Interviewer: The target is a site-specific integrase from Haloferacales, possibly just one domain of it: MENLKYNAAFLFAATSSLRSSELCQLTMDDTDEDKRMIVPEKESSTEQTWVTFYNDEAAEAFEAFKPERDPDDERVFQTTKQPLNRKFRHVSEEVGVKVTVQKLRRWFATEMSRCGVDAKYIDAFCGRTKSSVLEEYYLDYSPERLREIYDEAGITVLE

The starting design is a 93-residue minibinder: SHLNLKKGGSKEELAKYYDEVYNAQKSGELKKEMLEELLEYLLEVAETDPKVSKDMKIQISVALNDALDVDDDDPEDKEIFFEDLSDLIEEVN

Folding the sequences together gives this model.
């Protein structure tokens, strides 16, 4: 029961570069399942909108987890940071490879870099874009363009 | 600042700052700013060492951003982050 939740959370972390806090705060309204797109909740209309994505491996794992969700709780993973991190530690000990959300974010960034993705797009996926200087980069950060870049990179976890 | 960081990106000073953070954790005095400062120094060390790869510098930059997510009121959160940071420092060395 708990394993399906954390398998989905693991694949979301690896393929969307969300931090532990964002994984725990993510709601179904932040998620477009048809586009496999995530728009984490922003605090105000003047802040830069963060857009990231997840792949088909993560989507499949989430479909397997969905029946276990409390329908009255709008959060995607319906957990908090401490249980999430404790589960990752437990699994890491079982498989002999240390896995944390932080290491998955670092893995995501390096895999995107190895696929030739421009650092500014990697920053955008990871939620690090500074809105005050975007014009100097001459880059298109539209969701449609970000989707193209994401799909072209074609990152996978389970292979 | 919590660590009196010297300029220069020295591995000897990095080890000293690591020990200060380690001792703060053992005494229950670890603050998330100490983790941020240690990472900032690690980045300086990495930037001044030509043997440190581009991928490693990317990983250090991501780790520094992740420090913002650390809950200073949660000792376990800080412990997990420090363990990951310790691994990263070993990779730089």
């Amino acid at each position: 029961m708990e394993n399906l939740k954390y398998n989905a959370a693991f694949l979301f972390a690896a393929t969307s570069s969300l931090r532990s806090s964002e994984l725990c705060q993510l709601t179904m309204d932040d998620t477009d399942e048809d586009k496999r797109m995530i728009v984490p909740e922003k605090e105000s209309s003047t802040e830069q909108t963060w857009v990231t994505f997840y792949n088909d491996e993560a989507a499949e794992a989430f479909e397997a987890f969905k029946p276990e969700r409390d329908p009255d709780d709008e959060r995607v993973f319906q957990t908090t940071k401490q249980p999430l991190n404790r589960k990752f530690r437990h699994v890491s000990e079982e498989v002999g490879v240390k896995v944390t959300v932080q290491k998955l974010r670092r893995w995501f960034a390096t895999e995107m870099s190895r696929c030739g993705v421009d650092a500014k797009y990697i920053d955008a996926f990871c939620g690090r874009t500074k809105s005050s200087v975007l014009e100097e980069y001459y880059l298109d950060y539209s969701p449609e363009r970000l989707r193209e870049i994401y799909d072209e990179a074609g990152i996978t976890v389970l292979e | 600042s919590h660590l009196n960081l010297k300029k220069g990106g020295s591995k000897e000073e990095l080890a000293k700052y690591y020990d200060e953070v380690y001792n703060a954790q053992k005494s229950g005095e670890l603050k998330k700013e100490m983790l941020e400062e240690l990472l900032e120094y690690l980045l300086e060390v990495a930037e001044t060492d030509p043997k440190v790869s581009k991928d490693m510098k990317i990983q250090i930059s991501v780790a520094l951003n992740d420090a913002l997510d650390v809950d200073d009121d949660d000792p376990e959160d800080k412990e997990i982050f420090f363990e990951d940071l310790s691994d990263l420092i070993e990779e730089v060395n």

What does the site look like?

Designer: It is largely helical and rich in positive side chains, including the target's R19, K81, K98, K103, R105, R106 and R114. The binder meets it with helices 3 and 4, mixing acidic residues with hydrophobic ones such as I58, V62 and L88. Every structure and effect on binding here comes from computation, not measurement. Each variant is compared with the template, meaning the best design so far.

Interviewer: What happens with I58V and Q59R in the binder's helix 3?

Designer: The variant is predicted to bind far more weakly. In the template, I58 rests against the target's A109, and Q59 against R106 and T110. The variant has no reliable placement. Valine shortens a packing side chain and arginine brings positive charge toward R106, so either could be responsible.

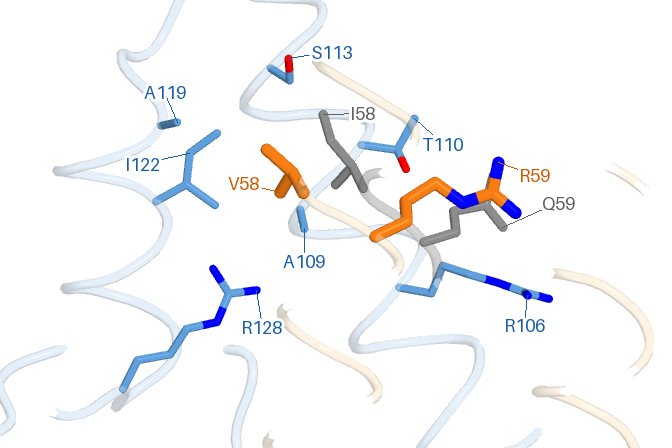
I58V and Q59R near the target's R106, A109 and T110, with old side chains gray, new ones orange and target residues blue. The close-ups each come from a single predicted structure, whose polar contacts are dashed; the description keeps to bonds found in a majority of the models.

Interviewer: And F81M, in helix 4?

Designer: Predicted binding is essentially unchanged. The binder's F81 only grazes the target's Q102, and methionine makes no lasting contact. The target's R89 trades the binder's E83 for E76 as a salt-bridge partner, and the binder's D69 loses its bridge to K81. The template stays.

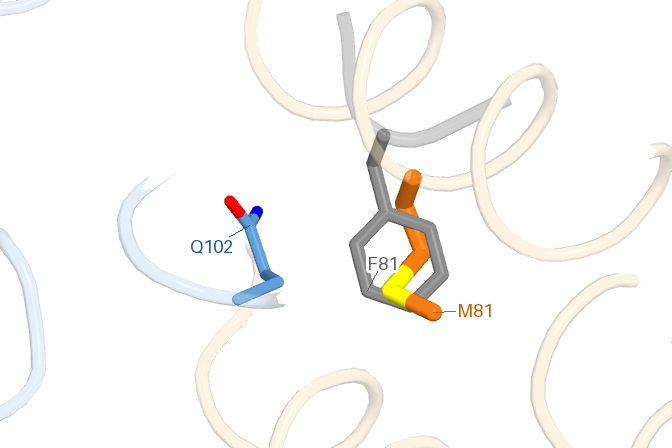
F81M beside the target's Q102.

Interviewer: What about D84N with D87E, also in helix 4?

Designer: The pair is predicted to stabilize the complex. D84 contacts the target's K98, T100 and K103, whereas N84 hydrogen-bonds to Q102 and R106. D87 forms salt bridges with K98 and K103, and the longer E87 with K103 and R106. The binder's Q59 also gains a hydrogen bond to R106, while E83 leaves R89. Fuller engagement of R106 may explain the gain, though neither substitution can be credited alone. Both enter the template.

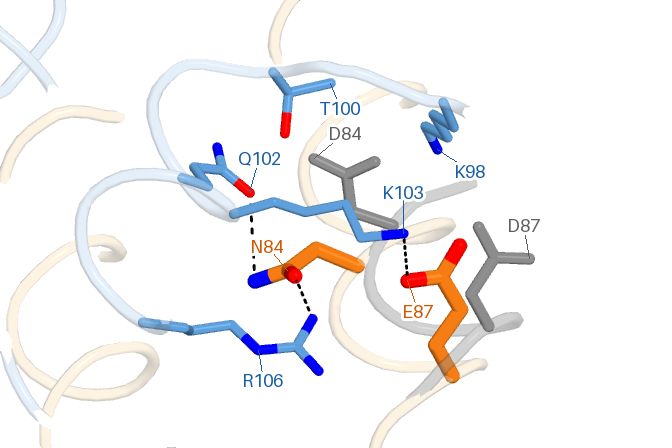
D84N and D87E among the target's K98, T100, Q102, K103 and R106.

Interviewer: How does K16A, in helix 1, fare?

Designer: It is predicted to bind more weakly. Neither lysine nor alanine holds a contact with the target, yet the binder's N84 and E87 lose their bonds to R106, and N84 stops nestling against Q102. The effect appears indirect, and the contacts do not reveal how it arises.

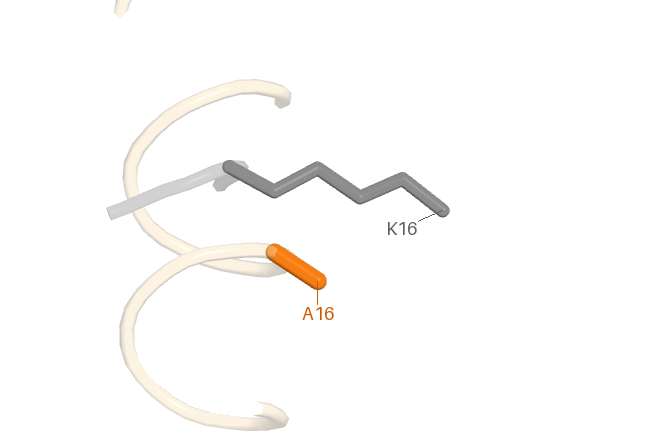
K16A, with no target residue close enough to show.

Interviewer: And E13D, in the same helix?

Designer: The prediction is about the same. The side chain shortens but keeps its charge, and neither version engages the target. The template retains E13.

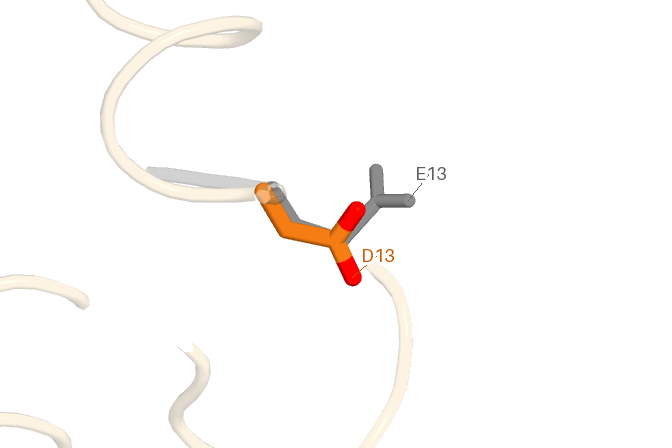
E13D, with no target residue within drawing range.

Interviewer: What do E83D and L88F do in helix 4?

Designer: They are predicted to destabilize the complex greatly. The template's E83 now forms a salt bridge with the target's K98, which the shorter aspartate hardly reaches. F88 lies against R106 as leucine does, but the binder's N84 loses its bond to that arginine. The binder's D66 gains a bridge to R19, evidently too little to compensate. Lost reach, added bulk or both could matter.

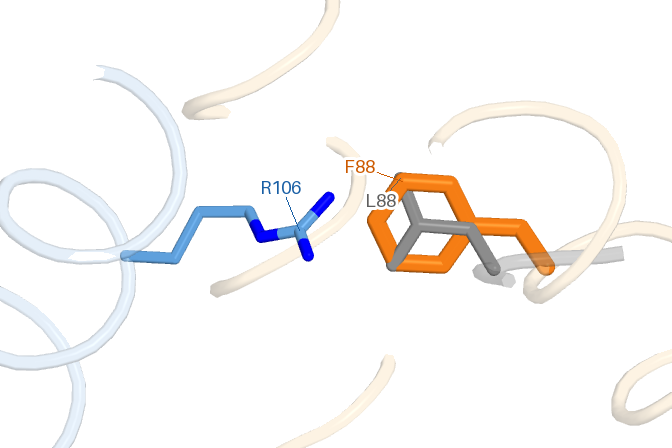
L88F beside the target's R106.

Interviewer: How about D66E, in helix 3, with L88V?

Designer: Much weaker binding is predicted. The template's D66 pairs with the target's R105, and L88 leans on R106. No trustworthy arrangement emerges for the variant, so its contacts are unknown. Glutamate lengthens one side chain and valine shortens the other, which may spoil the fit despite the conserved chemistry.

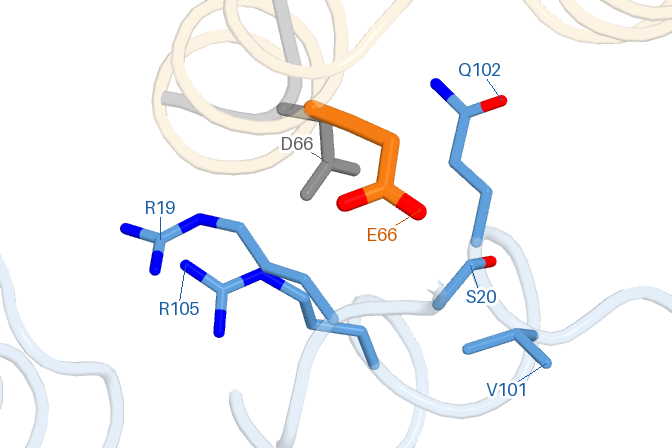
D66E near the target's R19, Q102 and R105.

Interviewer: And L68Q, in helix 3, with L88W?

Designer: This variant is predicted to bind more weakly. Q68, like leucine, only brushes the target's R19. W88 still lies against R106, but the binder's Q59 loses its hydrogen bond there, and N84 its packing with Q102. The large ring may disturb its neighbours, although L68Q could contribute.

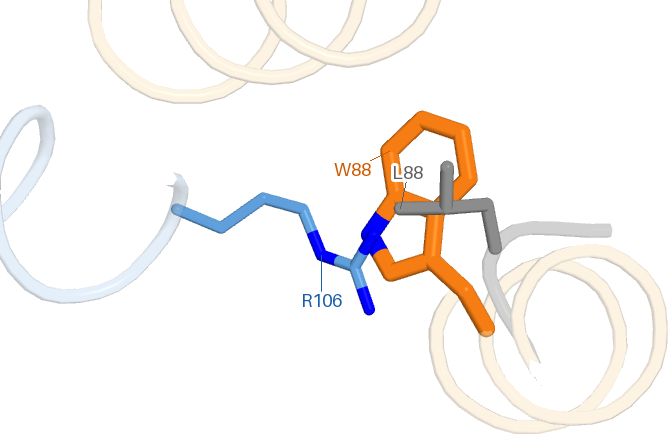
L88W beside the target's R106.

Interviewer: What does F81M do on the present template?

Designer: Predicted binding again holds level. Both side chains skim the target's Q102, and the binder's N84 stops packing against that residue. The aromatic ring seems dispensable, but the template keeps F81.

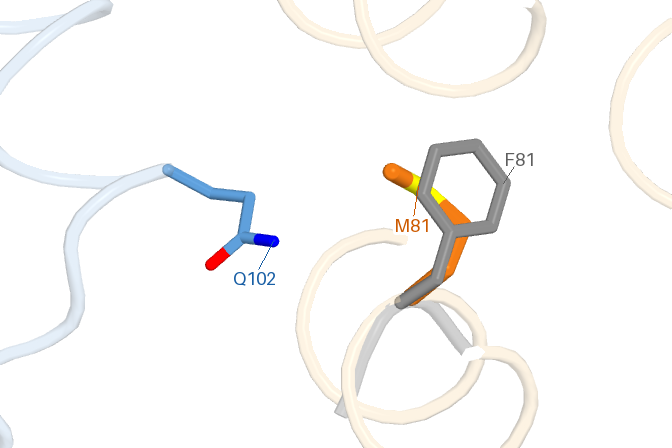
F81M next to the target's Q102.

Interviewer: What about E83A with N84F?

Designer: A large destabilization is predicted. Alanine cannot make E83's salt bridge with the target's K98, and phenylalanine cannot make N84's side-chain hydrogen bonds to Q102 and R106. The variant cannot be placed with any certainty. Presumably this charged patch needs polar partners.

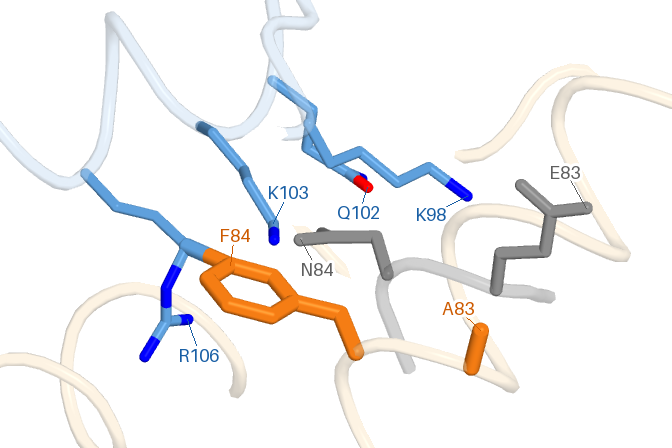
E83A and N84F near the target's K98, Q102, K103 and R106.

Interviewer: And K54R with D66E, both in helix 3?

Designer: Together they are predicted to bind far more weakly. K54 has only a glancing contact with the target's S113, and arginine has no persistent one. E66 keeps the salt bridge to R105 and adds packing with Q102, but the binder's Q59 and E87 lose their bonds to R106. Both variants with D66E fare badly, which suggests that length matters here, though neither isolates it.

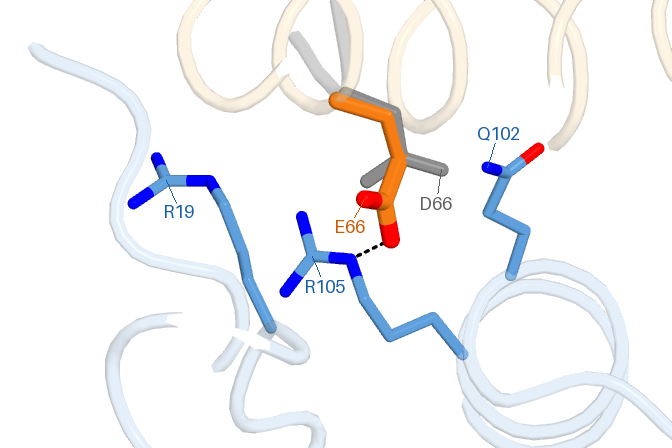
D66E among the target's R19, Q102 and R105.

Interviewer: What does L68D do?

Designer: It is predicted to bind more tightly, and it joins the template. Aspartate, like leucine, makes only marginal contact with the target's R19. The binder's N84 gains a hydrogen bond to T100, while N84 and Q59 lose theirs to R106. A close approach of like charges, the binder's D69 and the target's E22, disappears, but that also happens in weaker variants. Extra negative charge near a positive surface may help; the direct contacts do not settle it.

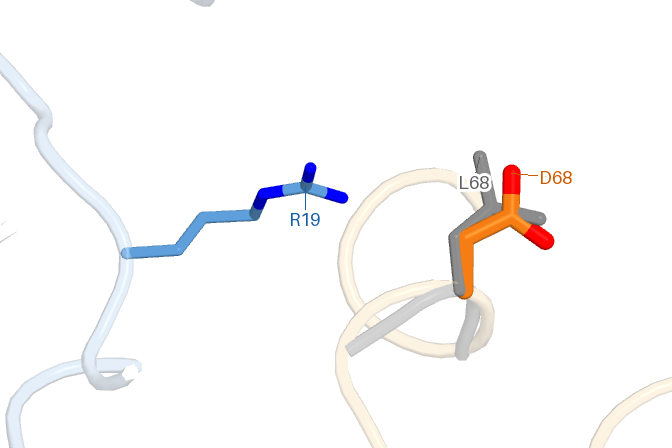
L68D beside the target's R19.

Interviewer: How do Q59R and F81I fare?

Designer: They are predicted to destabilize the complex severely. The template's Q59 sits against the target's R106 and T110, while F81 is peripheral, near Q102. As in the earlier variant with Q59R, no dependable binding geometry emerges. Repulsion from R106 would fit both results, though each includes another substitution.

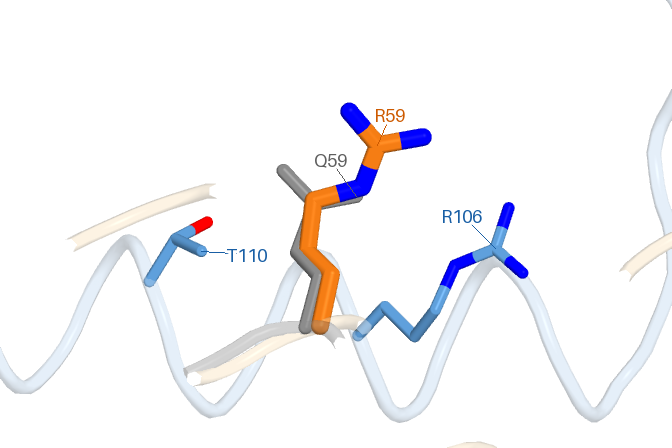
Q59R near the target's R106 and T110, with the variant laid onto the earlier design's pose.

Interviewer: And M56L, in helix 3, with F81M?

Designer: Tighter binding is predicted, and both substitutions enter the template. Position 56 has no stable target contact before or after, and position 81 still just skims Q102. Elsewhere, the binder's Q59, N84 and E87 all regain bonds to the target's R106, while N84 lets go of T100 and Q102. F81M alone is neutral on earlier templates, so M56L may be subtly adjusting the helices, but it is never tested alone.

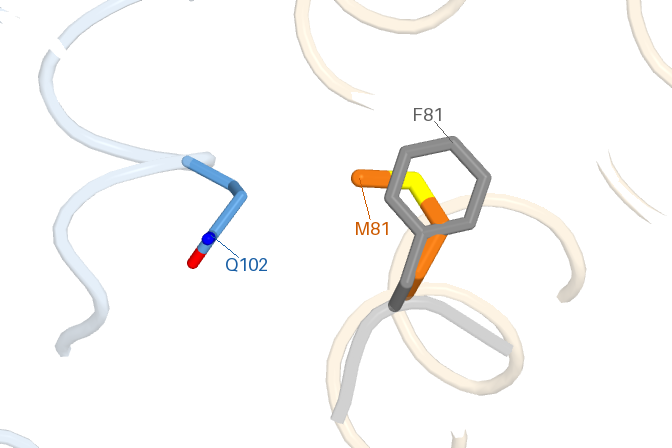
F81M near the target's Q102.

Interviewer: What about E79P with L88Y, in helix 4?

Designer: The variant is predicted to bind much more weakly. E79 makes no regular target contact, L88 lies against R106, and the variant's position on the target is unresolved. Proline lacks the backbone hydrogen that a helix normally uses for bonding, and tyrosine adds bulk at the interface. Either could be disruptive.

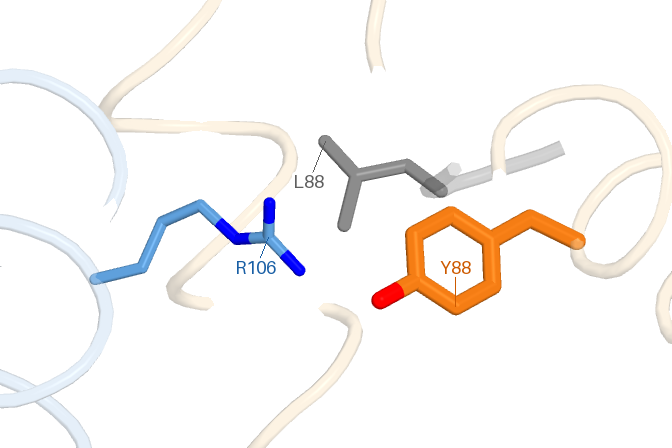
L88Y beside the target's R106, with the variant laid onto the earlier design's pose.

Interviewer: And S10D, in a loop, with D69S, in helix 3?

Designer: The predicted result is a strongly destabilized complex. Position 10 does not engage the target in either form. D69, however, forms salt bridges with the target's R19 and K81 and hydrogen-bonds to both the side chain and backbone of S21. Serine retains only a faint touch on R19. The binder's N65 and D66 pick up bonds to R19, but losing the D69 network probably outweighs them.

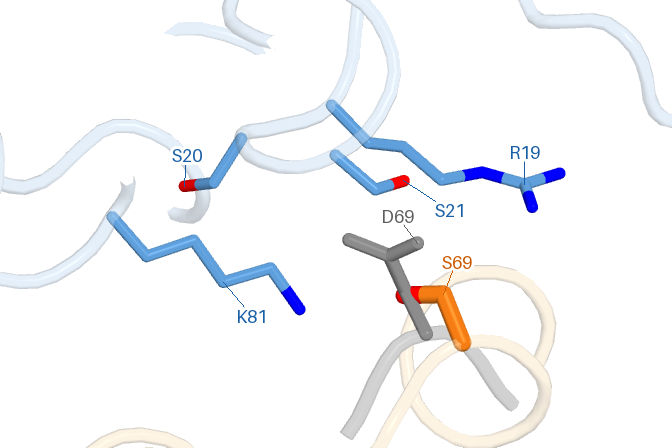
D69S among the target's R19, S20, S21 and K81.

Interviewer: What happens with E33S, in helix 2, and N65D, in helix 3?

Designer: They are predicted to bind more weakly. Neither residue at position 33 holds a target contact. D65 keeps asparagine's contacts with the target's R19 and R128, and turns the hydrogen bond to R105 into a salt bridge. The binder's E87 gains packing with K103, while D77 loses packing with K81. These changes do not clearly explain the decline, but a new salt bridge is evidently no guarantee of improvement.

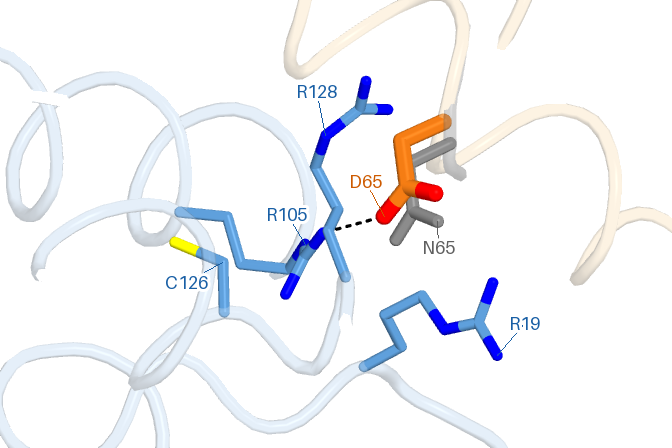
N65D near the target's R19, R105, C126 and R128.

Interviewer: Which design comes out best overall?

Designer: The template carrying M56L, L68D, F81M, D84N and D87E. It has a confidently modelled interface and is predicted to bind far more tightly than the start.

Its sequence is: SHLNLKKGGSKEELAKYYDEVYNAQKSGELKKEMLEELLEYLLEVAETDPKVSKDLKIQISVALNDADDVDDDDPEDKEIMFENLSELIEEVN

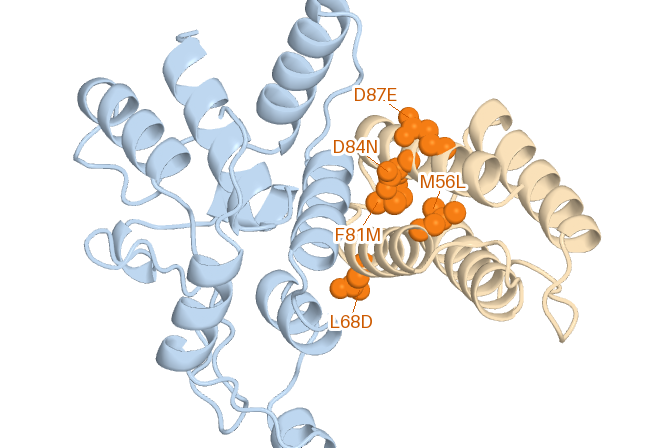
The final complex, with the target pale blue, the binder pale orange and the side chains that differ from the start as orange spheres.

Interviewer: So what does this target want from a binder?

Designer: The predictions favor well-placed acidic and polar side chains facing its positive surface. On binder helix 3, that means D55 for the target's R114, N65 and D66 for R105, and D69 for R19, S21 and K81. Aspartate is also favored over leucine at binder position 68. On helix 4, E76 pairs with the target's R89, D77 with K81, E83 with K98, and E87 with K98, K103 and R106. That last arginine is a hub, also receiving hydrogen bonds from the binder's Q59 and N84 and a salt bridge from E91.

Moderately sized hydrophobic side chains supply the packing: the binder's I58 against A109, V62 against R105, I80 against N85 and L88 against R106.

The predictions argue against arginine at binder position 59, glutamate at 66, serine at 69, loss of polar reach at 83 and 84, aromatics or valine at 88, and proline within helix 4. Those warnings come from paired substitutions, so individual blame is uncertain. They also favor keeping K16, a reminder that residues outside the interface can matter.